A minibinder against an ArsR-type helix-turn-helix protein

The starting design is a 77-residue minibinder that sets three helices against a largely helical surface of its target, an HTH arsR-type domain-containing protein.

Target: MLDRAKFEDESELDEMAENAKLATDFLKALAHEARLMILCYLASGEKSVKELEDLLSLRQPTVSQQLARLRIEGFIDARRDGKMIYYSIADKRAKVMVEQIYEMFCKPNNGGC

Starting design: SSKKEIVFEFFKALKDLGEVLLKNPKNFRKFFGGKEKDEKEAVRKFMKEALKEFADFFEKQGVSKKEFFELYKEFKS

Backbone model:
């Protein structure tokens, strides 16, 4: 069975496929301008919707929409403090990747990123 | 899905991320260090460094670095 010989260790291929899918889905979440910027700002600490709207001044309509999507996908958590809702990065891989993007592009220039 | 198809979906997602960075680079200027003159070159450097990081990840998944970068060349062709 030549086709079965190609997949003789189907358990290893399934595991590789699952891990690669996690990495691919992570990149798909980052490959959206508003979502990437939200994650970049949250890397420094939790923020309210109002703080994110102020920081993303060029993105008028849908910060809440992107926050909802990031929360559904498990990338951020919400914490209620009275009437305020604060968001933070929940996915450790997302936090590390965003920090590495920052390190790759800001640190060599010692610039004011 | 074959090994090649799986890795190509990853390359496509990484390419899409690079395109987001290029689409509105002023939104990400603080992440590019401010002195990069060619935004396409900045994205290219990001892609190169990201590929190096993910080559290690895929090596742990049974895709040698040689195979990973050969697949990337094929994806780009």
């Amino acid at each position: 069975m030549l086709d079965r010989a190609k997949f003789e260790d189907e358990s290893e291929l399934d595991e590789m496929a699952e891990n690669a899918k996690l990495a691919t889905d992570f990149l798909k979440a980052l490959a959206h301008e508003a979502r990437l910027m939200i994650l970049c700002y949250l890397a420094s600490g939790e923020k309210s919707v109002k703080e994110l709207e102020d920081l993303l001044s060029l993105r008028q309509p849908t910060v809440s929409q992107q926050l909802a999507r990031l929360r559904i996908e498990g990338f951020i958590d919400a914490r209620r403090d009275g009437k305020m809702i604060y968001y933070s990065i929940a996915d450790k891989r997302a936090k590390v990747m965003v920090e590495q993007i920052y390190e790759m592009f800001c640190k060599p220039n010692n610039g004011g990123c | 899905s074959s090994k090649k198809e799986i890795v190509f979906e990853f390359f496509k997602a990484l390419k899409d991320l690079g395109e987001v960075l290029l689409k509105n680079p002023k939104n990400f200027r603080k992440f590019f260090g401010g002195k990069e003159k060619d935004e396409k070159e900045a994205v290219r450097k990001f892609m190169k460094e990201a590929l190096k990081e993910f080559a290690d990840f895929f090596e742990k998944q049974g895709v040698s670095k040689k195979e990973f970068f050969e697949l990337y060349k094929e994806f780009k062709s």

The binder's first helix lays F10, A13 and L14 against the target's L27, and L17, V20 and L21 along the stretch from L30 to L36. Its second helix brings F28, F31 and F32 to a mostly nonpolar patch that includes the target's M37, C40 and F105. Its third runs from the target's M104 back to M16 and N19. All structures and binding outcomes here are computed, not measured. Each mutant is made from the best design so far, called the template.

The first mutant carries L14→I, in the first helix, where leucine rests on the target's L27. Of the two, template and mutant, the better predicted binder is the template. Isoleucine still meets L27, so the contacts do not explain the loss, though branching near the backbone may suit the helix less well.

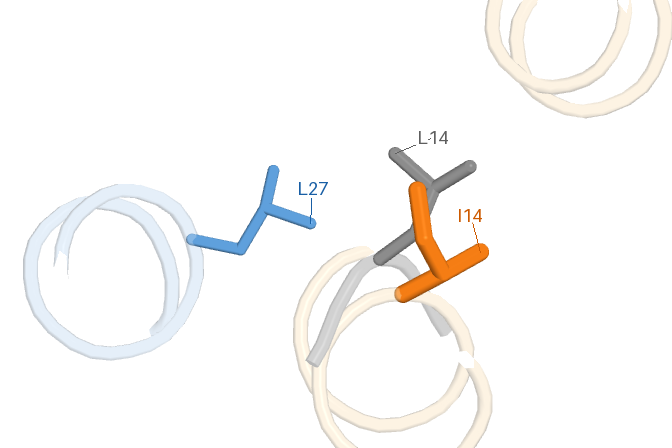
L14→I beside the target's L27, with the old side chain in gray, the new in orange and the target residue in blue. Each close-up shows one of several predicted models, with close polar atoms joined by dashes; the discussion ignores those that don't recur across predictions.

Q61→N shortens a third-helix side chain that touches the target's M16 and hydrogen-bonds to its N19. Predicted affinity holds steady, and the template stays. Asparagine keeps the bond to N19 but no longer reaches M16, which suggests that this contact adds little.

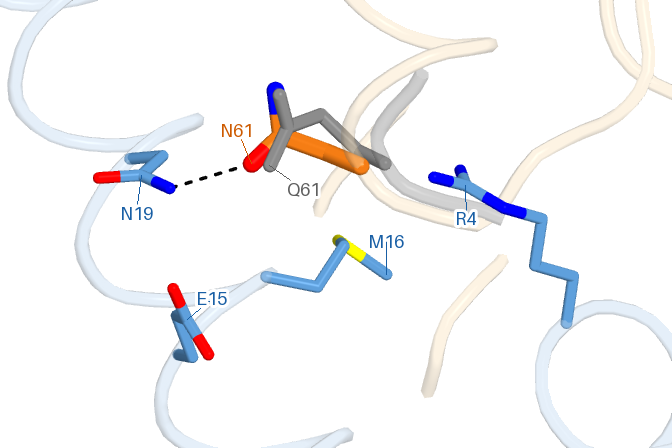
Q61→N with the target's E15, M16 and N19.

F10→I replaces a first-helix ring that lies on the target's A23 and L27. This mutant is expected to bind far less avidly than the template and is set aside. It cannot be placed reliably on the target, so its contacts are unknown. The broad ring may be needed to seat the helix.

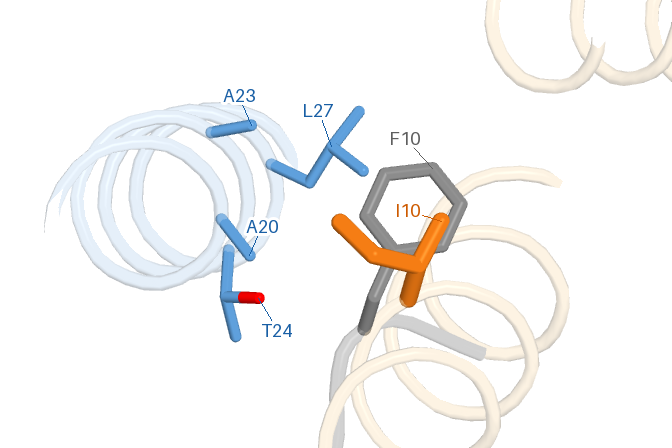
F10→I with the target's A20, A23, T24 and L27.

In the second helix, F28→V alters a residue that leans on the target's L36 and M37. Between template and mutant, the prediction favors the template by a wide margin. Valine finds no lasting contact, and the binder's distant F58 loses the target's M16. It is probably too short to fill the space, letting the whole binder shift.

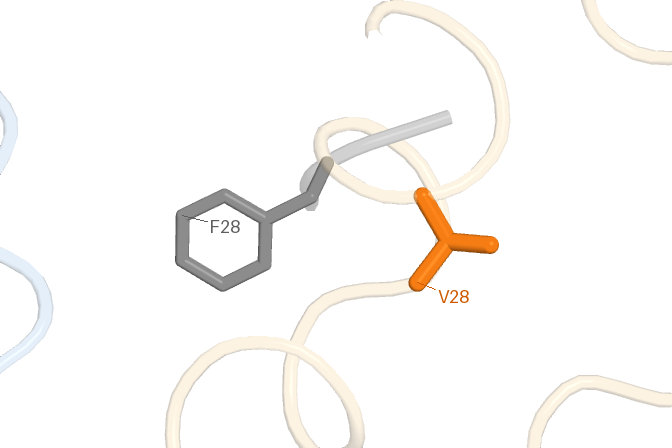
F28→V, with the old binder laid onto the new pose and no target residue near enough to draw.

The change F58→I falls in the third helix, where phenylalanine covers the target's M16 and A20. Computed affinity drops steeply, and F58 is retained. No dependable bound arrangement emerges. As at position 10, being nonpolar seems insufficient without the ring's size and shape.

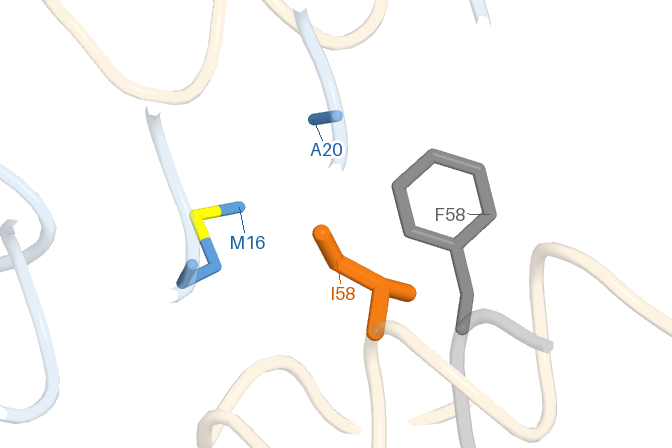
F58→I with the target's M16 and A20.

Next door, F57→T puts a small polar group in place of a ring touching the target's N19 and A23. The mutant is predicted to bind less avidly than the template and is dropped. Threonine makes no stable contact with the target, although that alone need not be the cause.

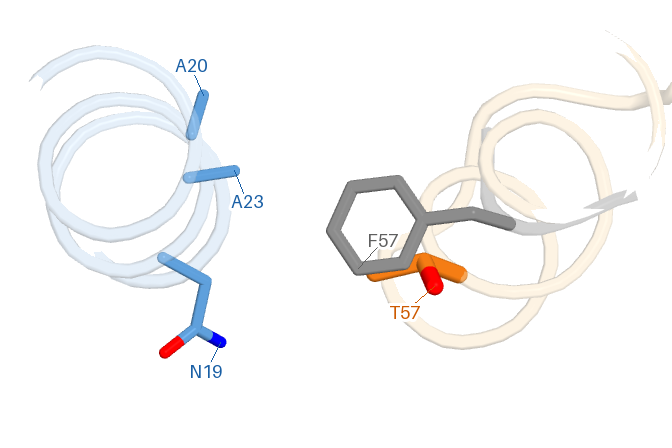
F57→T with the target's N19, A20 and A23.

A50→Q lengthens a third-helix residue that has no consistent contact with the target. Here the better predicted binder of the pair is the mutant. Glutamine lies against the target's M97 and hydrogen-bonds to its Q100, so the gain plausibly comes from a side chain long enough to cross the gap, with an amide to meet another amide. Q50 enters the template.

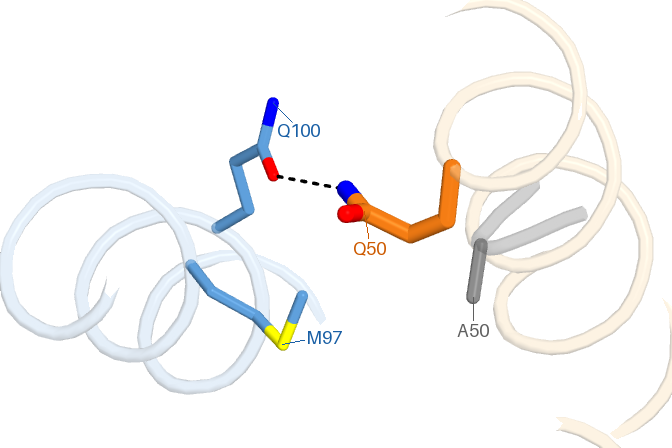
A50→Q with the target's M97 and Q100.

With Q61→H, a ring replaces the glutamine that meets the target's M16 and N19. Modelled affinity is essentially unchanged, and glutamine stays. Histidine touches N19 but gives up both the hydrogen bond and M16, implying that neither is essential here.

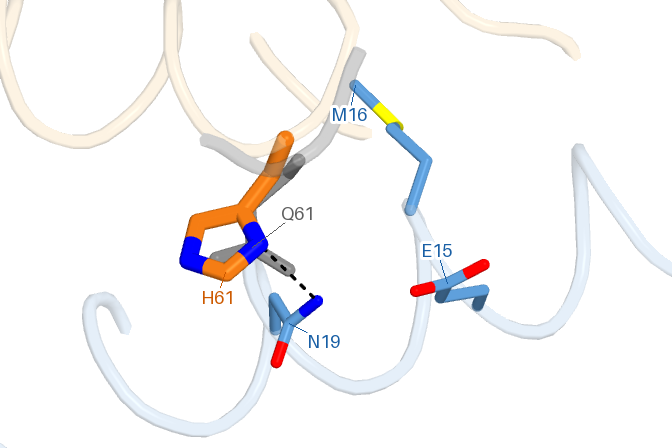
Q61→H with the target's E15, M16 and N19.

G34→L adds a side chain to a binder loop where glycine only grazes the target's F105, C106 and C113. The mutant is expected to bind about as well as the template and is not kept. Leucine and the binder's V43 both settle on F105, while its F54 loses the target's L27. These effects may cancel.

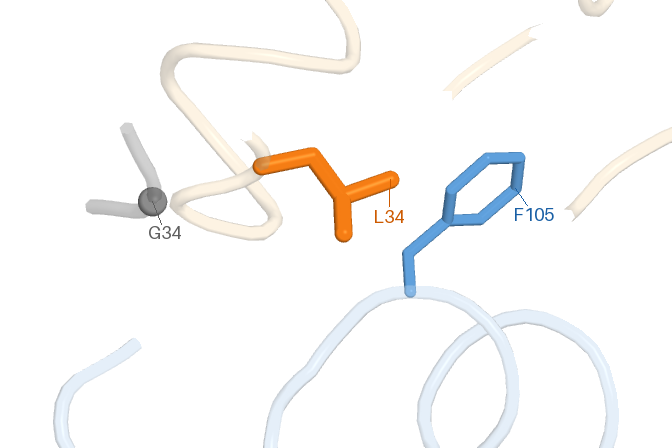
G34→L near the target's F105, with the old binder laid onto the new pose.

F57→S again removes the ring that rests on the target's N19 and A23. Neither design is predicted to be the better binder, so F57 remains. Serine, like threonine, makes no lasting contact, so the missing ring cannot explain both results. Threonine's branching may sit poorly in the helix, or Q50, now present, may cushion the loss.

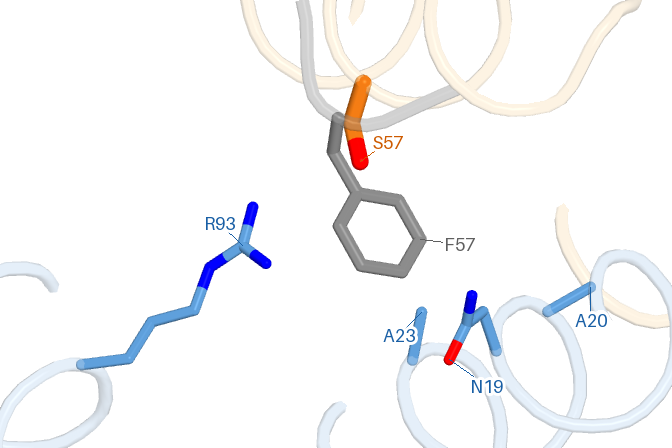
F57→S with the target's N19, A20, A23 and R93.

F54→Y adds a hydroxyl to a third-helix ring that, in the present template, nestles among the target's F26, L27, R93 and M97. Predicted affinity rises, and Y54 joins the template. Tyrosine itself only brushes the target, but the binder's F32 gains the target's I101, and its E53 hydrogen-bonds to the target's Q100. The benefit may come from this resettling, even though it brings the binder's K45 near the target's similarly charged K107.

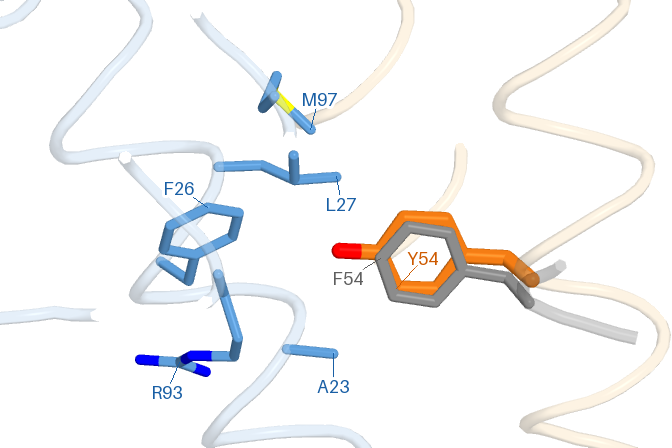
F54→Y with the target's A23, F26, L27, R93 and M97.

In the first helix, E9→D shortens an acid that scarcely reaches the target's T24. The mutant is computed to bind about as avidly as the template, which stands. Aspartate is just as marginal, as fits a position on the rim. The binder's K45 parts from the target's K107 without evident benefit.

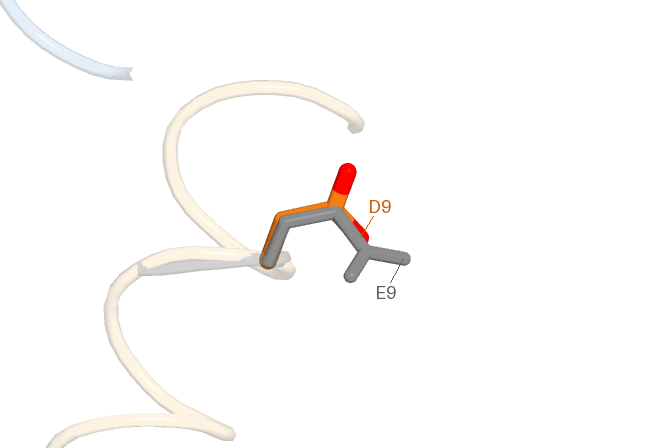
E9→D, with no target residue near enough to draw.

F31→I exchanges a second-helix ring now lying on the target's M37, C40 and Y41. Of the two designs, the mutant is the stronger predicted binder, and it becomes the template. Isoleucine touches the same residues and may simply fit them more snugly. The binder's K45 also leaves the target's K107, but the same separation brought no gain with E9→D.

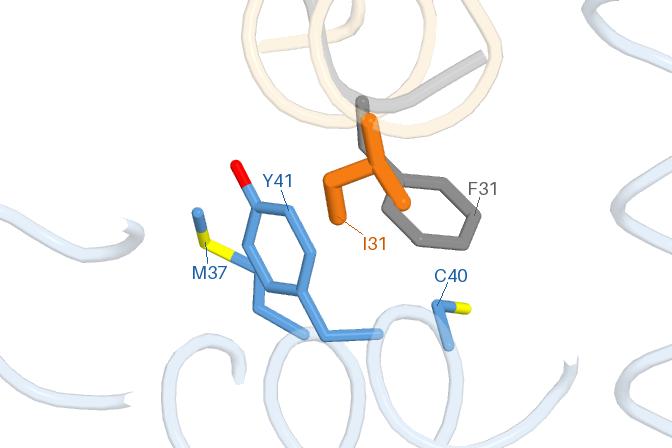
F31→I with the target's M37, C40 and Y41.

G34→I revisits the loop glycine that skims the target's F105, C106 and C113. Predicted affinity stays level, and glycine is kept. Isoleucine engages the target's Y102, F105 and C106, but the binder's A42 loses the target's M104. As with leucine, added packing seems to be paid for elsewhere.

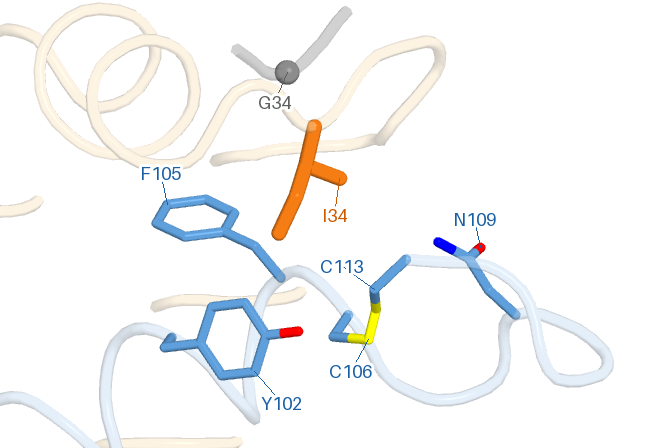
G34→I with the target's Y102, F105, C106 and C113.

N24→K puts a positive charge in the loop after the first helix, where asparagine hydrogen-bonds to the target's E33. The mutant is expected to bind much as the template does and is not adopted. Lysine loses the bond and lies near the target's positive R59. Exposure to water may soften both effects.

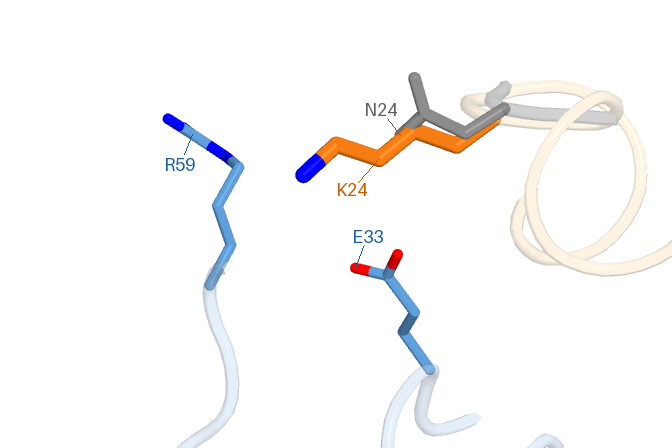
N24→K with the target's E33 and R59.

F32→L trims a second-helix residue set against the target's C40, I101, Y102 and C106. The prediction favors neither design, and the template is retained. Leucine keeps all but C106. The binder's L21 gains the target's M104, and its K35 and E36 form backbone hydrogen bonds with the target's F105, while its N27 and A42 lose their contacts. The trade appears even.

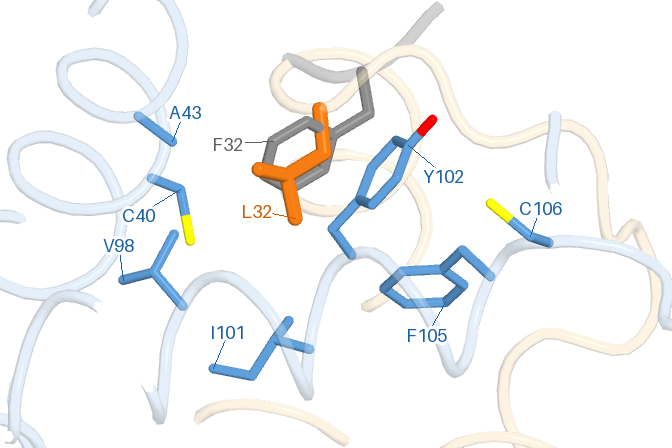
F32→L with the target's C40, I101, Y102, F105 and C106.

The best design carries A50→Q, F54→Y and F31→I. It is predicted to bind far better than the starting design, through a confidently modelled interface.

Final design: SSKKEIVFEFFKALKDLGEVLLKNPKNFRKIFGGKEKDEKEAVRKFMKEQLKEYADFFEKQGVSKKEFFELYKEFKS

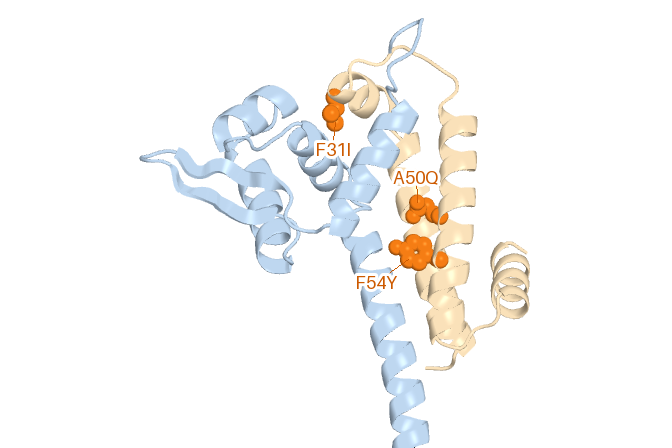
The final complex, with the target in pale blue, the binder in pale orange and its changed side chains, I31, Q50 and Y54, as orange spheres.

Against this target, the predictions favor a broad nonpolar face anchored by phenylalanines: binder F10 on the target's A23 and L27, F28 on its L36 and M37, and F58 by its A20. The small branched replacements tried at these positions are the main things to avoid, followed by isoleucine at binder position 14 and threonine at 57. Not every ring is needed, since isoleucine is preferred at 31, leucine serves at 32 and serine is tolerated at 57.

The predictions also favor glutamine at binder position 50, reaching the target's M97 and Q100, and tyrosine at 54, whose benefit seems indirect. Binder positions 9, 24, 34 and 61 accept the changes tried without rewarding them, even where a larger side chain adds contacts of its own.